Substitutions in a minibinder against a KTSC domain protein

The target was a KTSC domain-containing protein from Alphaproteobacteria.

Target sequence: MVWLDSEAIARAEYDGEDATLFIWFRGNERPYAYYAVPEEIFHALCEAESKGRFVQEHIIDRYQYAPP

Starting minibinder: QSPAEQYVRTAAARYARRRFPNPGEYEAAMGQIDRALEGLPPERARRAVRRLNRILAKLNAVLDRPGVSLEEKRRAAEEAIRELRALLEEVQQ

Nothing was tested at the bench, so every structure and every effect on binding here is a model's prediction.

Round 1 made A4L/R9M in the binder's first helix and scored about level with the starting design, which remained the parent sequence, the one to build on. Leu4 reached the target's Leu4 and Ala8, but binder Tyr7 lost contact with target Trp3. Met9 kept Arg9's hydrogen bond to target Tyr65, a backbone bond that did not need the arginine side chain.

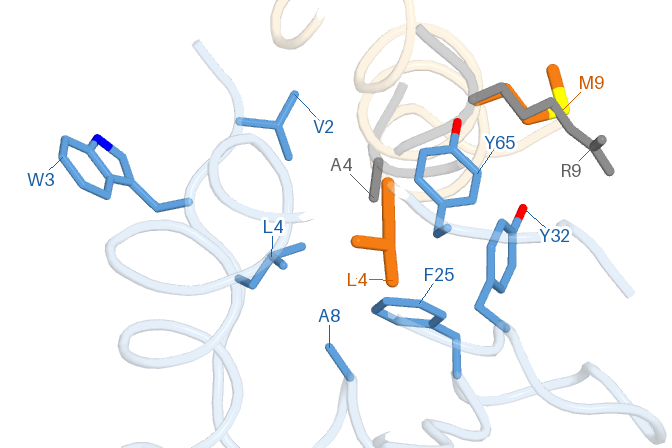
A4L/R9M near the target's Leu4, Ala8 and Tyr65, with old side chains in gray, new ones in orange and target residues in blue. These views use one predicted model apiece and draw its polar contacts as dashes; some don't hold up in repeat predictions, and the text doesn't count them.

Round 2, P3E/R14Q/D34N, was expected to be a stronger binder and became the parent sequence. In helix 2, Asp34 had only grazed the target, whereas Asn34 hydrogen bonded to its Tyr35 and the backbone of Tyr65, and rested against Ala66. An amide can donate hydrogen bonds that a carboxylate cannot, which may explain the gain, though it was not tested alone. In helix 1, neither Glu3 nor Gln14 held a steady contact, and Arg14's salt bridge to target Asp61 was gone.

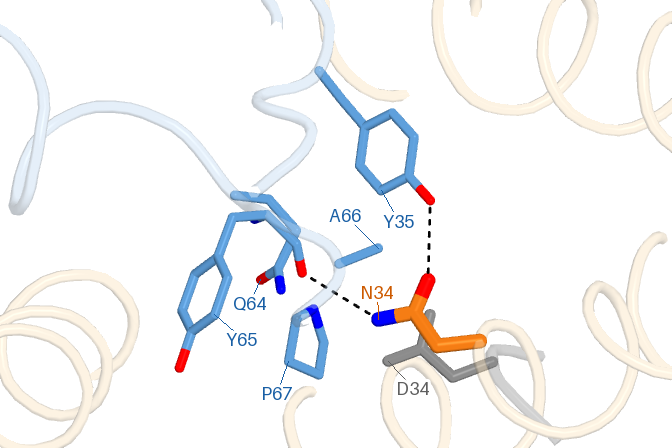
D34N beside the target's Tyr35, Tyr65 and Ala66.

Round 3 tried N53I in helix 3, which scored far below the parent sequence and was dropped. Asn53 had hydrogen bonded to the target's Thr20 and the backbone of Asp18 and Ala36. The variant could not be placed reliably on the target, probably because isoleucine put a branched hydrocarbon against polar groups that needed a partner.

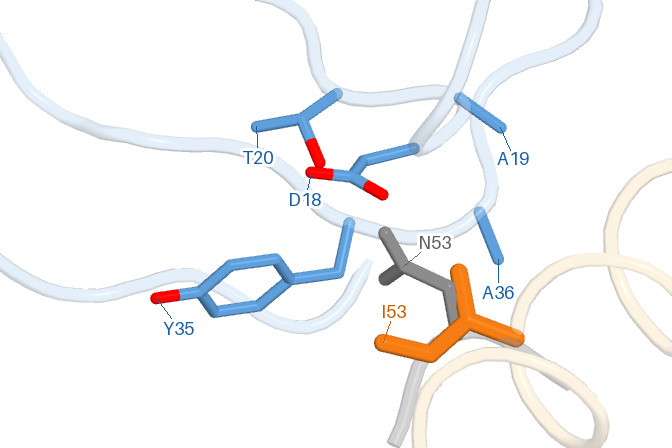
N53I with the target's Asp18, Thr20, Tyr35 and Ala36.

In round 4, A12K/L56V was expected to be a much weaker binder and was discarded. Ala12 in helix 1 had sat against target Tyr65, and Leu56 in helix 3 against target Tyr35 and Gln64. No dependable complex emerged. Lysine may have crowded the first site, or valine underfilled the second.

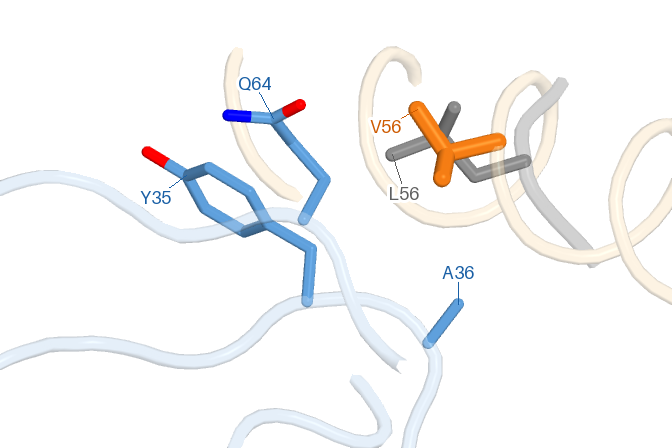
L56V overlaid on the parent's pose, near the target's Tyr35, Ala36 and Gln64.

Round 5 combined A12V/V49F/A57I and scored far below the parent sequence, which stayed. All three enlarged a side chain: Ala12 against target Tyr65 and, in helix 3, Val49 against target Tyr35 and Ala57 at the edge of target Ala36. The binding mode became uncertain, with crowding a plausible cause.

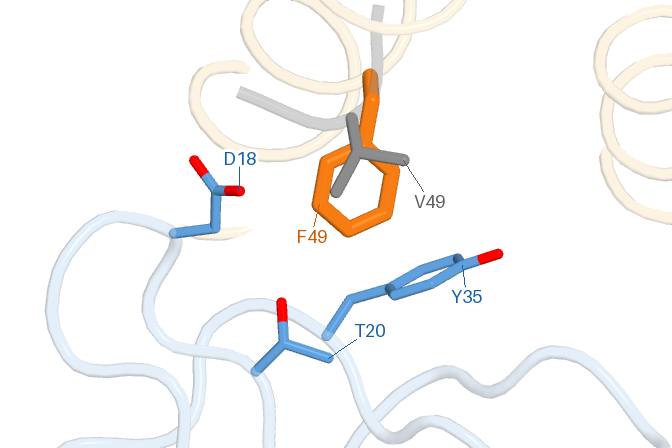
V49F among the target's Asp18, Thr20 and Tyr35.

With E3S/R9I/V49A, round 6 scored below the parent sequence and was set aside. The two helix 1 positions had little contact with the target before or after. Ala49, however, no longer reached target Tyr35 as valine had, making lost hydrophobic packing the likeliest explanation.

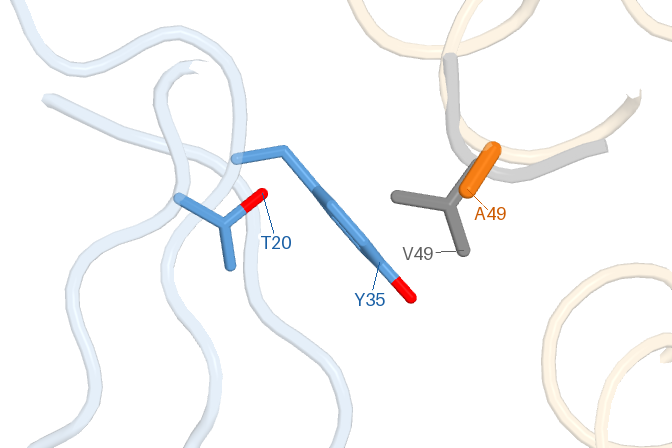
V49A next to the target's Thr20 and Tyr35.

Round 7 introduced A4Y/L52Y, which was expected to bind much more weakly and was not kept. Ala4 had lacked a steady contact, while Leu52 in helix 3 had leaned on target Tyr35. The variant had no convincing placement, perhaps because one or both of the new rings did not fit.

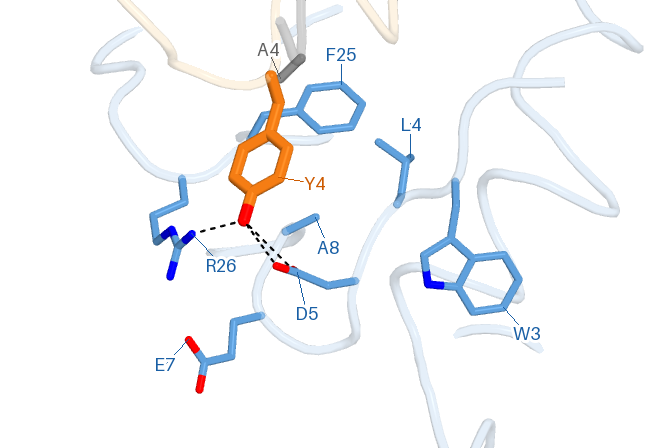
A4Y near the target's Trp3, Leu4 and Phe25.

Round 8 made G31D in helix 2, scored above the parent sequence and replaced it. Neither residue touched the target steadily. Elsewhere, binder Ser2 gained a hydrogen bond to the backbone of target Arg26, binder Arg19 was no longer close to the like-charged target Arg62, and helix 1 lost some packing. The contacts offered no direct explanation, though replacing flexible glycine may have steadied the helix.

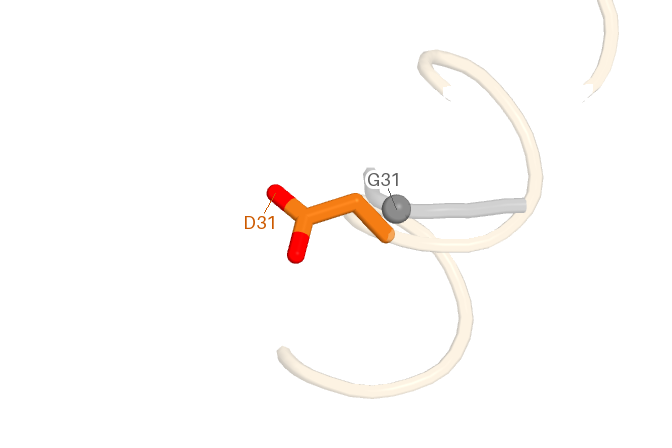
G31D, with no target residue close enough to be drawn.

Round 9, E3P/D31G/N34D, restored three starting residues and was expected to be a much weaker binder, so the parent sequence stood. Pro3 touched target Val2 as Glu3 had by then, and position 31 stayed out of contact. Asp34 lost the hydrogen bonds to target Tyr35 and Tyr65, and binder Met30 slipped off Tyr35. This supported a role for Asn34, although the helpful Asp31 was removed too.

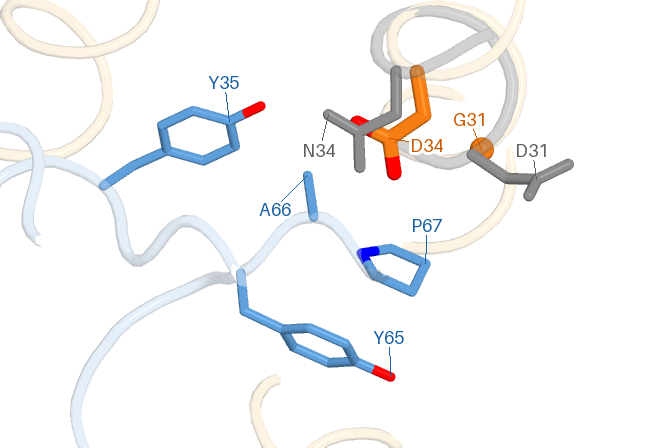
N34D and D31G, with the target's Tyr35, Tyr65, Ala66 and Pro67.

In round 10, R18I/A57I scored below the parent sequence and was dropped. Ile57 made fuller contact with target Ala36, but in helix 1, Ile18 gave up arginine's salt bridge to target Asp61. The lost charge pair may have outweighed the added packing.

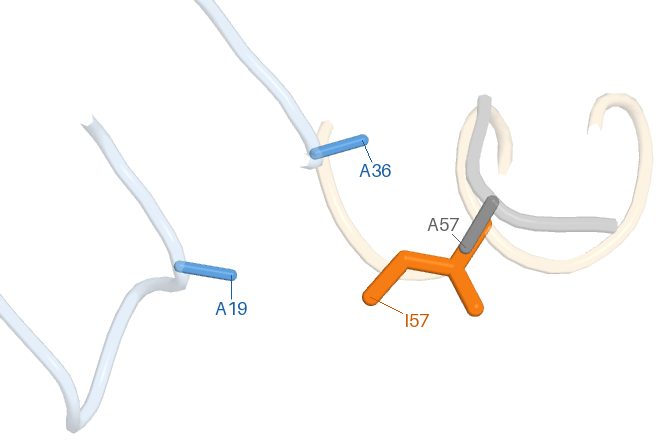
A57I beside the target's Ala19 and Ala36.

Round 11 paired Y7D/R46Y, which was expected to be a weaker binder and went no further. Tyr7 in helix 1 had lain against the target's Leu4, Gln56 and Ile60 and hydrogen bonded to Gln56. Asp7 hardly reached that largely hydrophobic patch, a poor setting for a charge. In helix 3, Tyr46 gained a hydrogen bond to target Glu17 where arginine had only brushed Asp18, apparently too little to compensate.

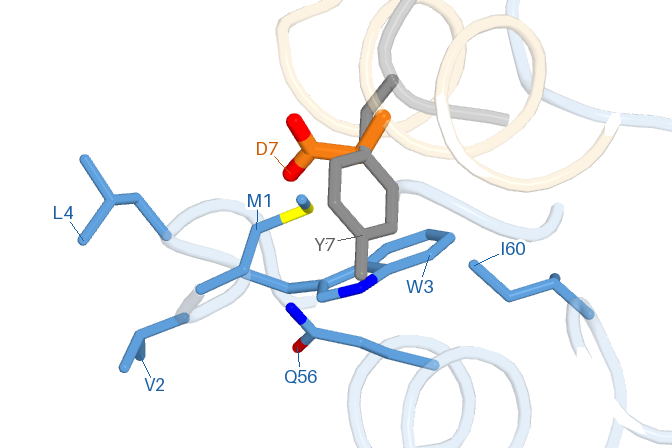
Y7D near the target's Leu4, Gln56 and Ile60.

R18K/L56V, in round 12, scored far below the parent sequence and was discarded. Lys18 preserved the salt bridge to target Asp61. Val56 touched target Ala36 and Gln64 but lost Tyr35, as did binder Met30. Suspicion therefore fell on the shorter side chain at 56, which had also featured in round 4, though never alone.

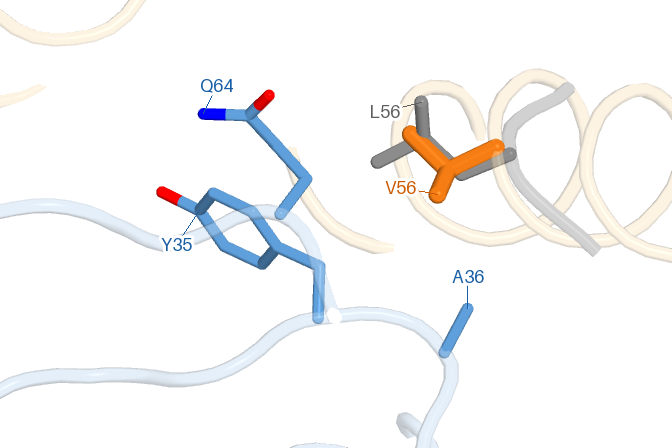
L56V with the target's Tyr35, Ala36 and Gln64.

Round 13 brought Y7I/N53S, which was expected to be a stronger binder and became the parent sequence. Ile7 packed against target Val2 and Leu4, leaving Gln56 and Ile60, while binder Val8 and Ala11 regained packing. Ser53 kept the hydrogen bond to the backbone of target Asp18 but shed those to Thr20 and Ala36. Either substitution could have driven the gain. Beside round 3, this suggested that position 53 needed a compact polar group more than asparagine itself.

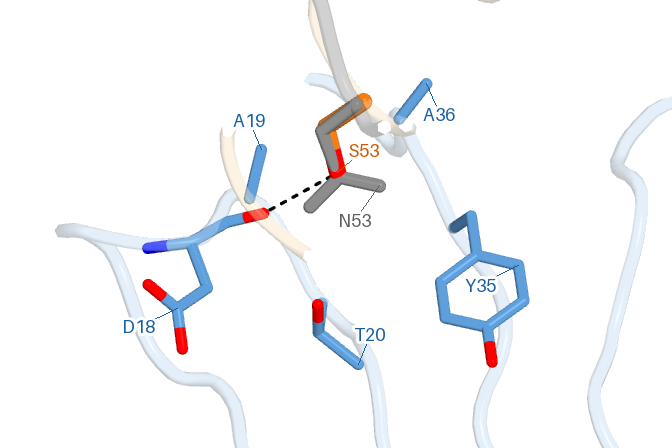
N53S among the target's Asp18, Thr20, Tyr35 and Ala36.

Round 14 tested A11V/M30E/V49G, which scored far below the parent sequence and was not kept. Ala11 in helix 1 had fitted against target Ile60 and Asp61, Met30 in helix 2 against target Tyr35 and Gln64, and Val49 against target Asp18 and Tyr35. No reliable complex was predicted. Added bulk at 11, a charge at 30 or a missing side chain at 49 could each have contributed.

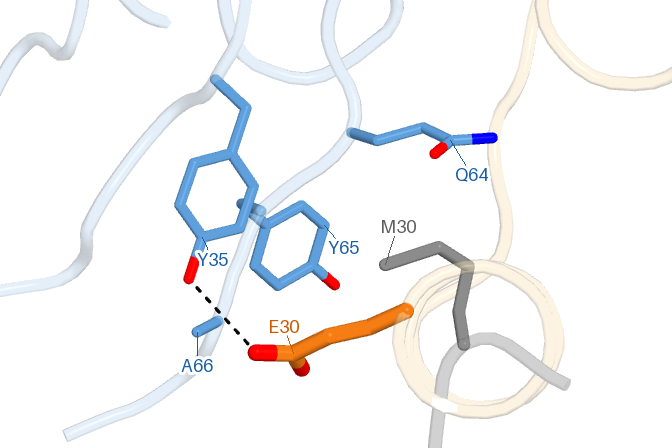
M30E near the target's Tyr35, Gln64 and Tyr65.

For round 15, Y15T/Y26T/M30H was expected to be a much weaker binder, leaving the parent sequence in place. Tyr15 in helix 1 had covered the target loop from Asp61 to Gln64. In helix 2, Tyr26 had hydrogen bonded to target Gln64, which Met30 also touched. The variant's position was unresolved, plausibly because threonines could not replace the reach of the rings.

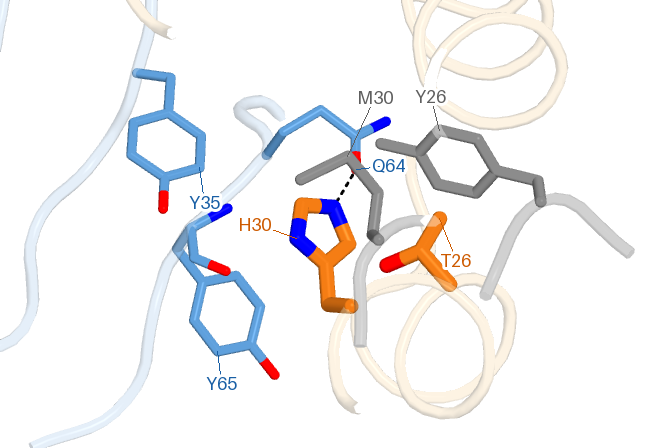
M30H and Y26T around the target's Tyr35, Gln64 and Tyr65.

Round 16, I7L/A12L/V49F, scored far below the parent sequence and was dropped. The original residues had met target Val2 and Leu4, Tyr65, and Asp18 and Tyr35, respectively, but the variant found no trustworthy fit. Leucine at 7 was a conservative swap, so the bulk at 12 and 49, echoing round 5, seemed the likelier cause.

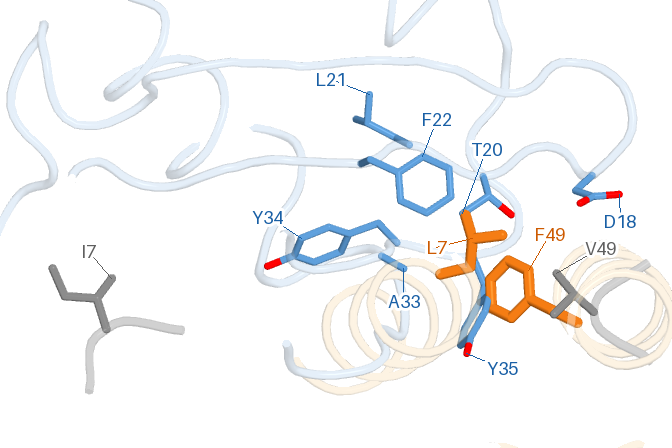
I7L and V49F overlaid on the parent's pose, with the target's Asp18, Thr20 and Tyr35.

The best design came from round 13 and carried P3E/Y7I/R14Q/G31D/D34N/N53S. It scored far above the starting design, with a confidently predicted interface.

Final sequence: QSEAEQIVRTAAAQYARRRFPNPGEYEAAMDQINRALEGLPPERARRAVRRLSRILAKLNAVLDRPGVSLEEKRRAAEEAIRELRALLEEVQQ

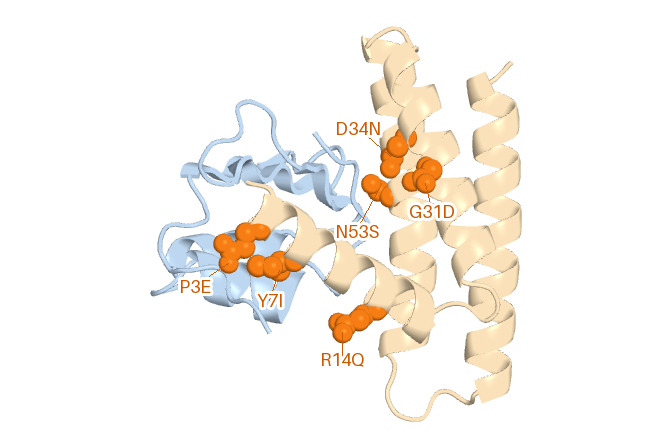
The final complex, with the target in pale blue, the binder in pale orange and side chains that differ from the start as orange spheres.

Overall, the predictions favored close-fitting hydrophobic side chains around the target's Tyr35, supplied by binder Met30, Val49, Leu52 and Leu56. Beside these, they favored neutral hydrogen bonders: Asn34 for target Tyr35 and the Tyr65 backbone, and a small polar residue at 53 for the target's Asp18 backbone. Along the target's Ile60 to Tyr65 loop, the best design kept small alanines at 11 and 12 and tyrosines at 15 and 26. Binder Ile7 and Val8 covered the hydrophobic surface formed by target Val2, Leu4, Phe25 and Tyr32, while Arg18 and Arg50 paired with target Asp61 and Asp18. Away from the interface, aspartate was preferred to glycine at 31.

The clearest thing to avoid was isoleucine at binder position 53. The predictions also went against variants that enlarged Ala12, enlarged or trimmed Val49, shortened Leu56, or put an acid at 7, 30 or 34, though those substitutions always came with others and their individual costs remained uncertain.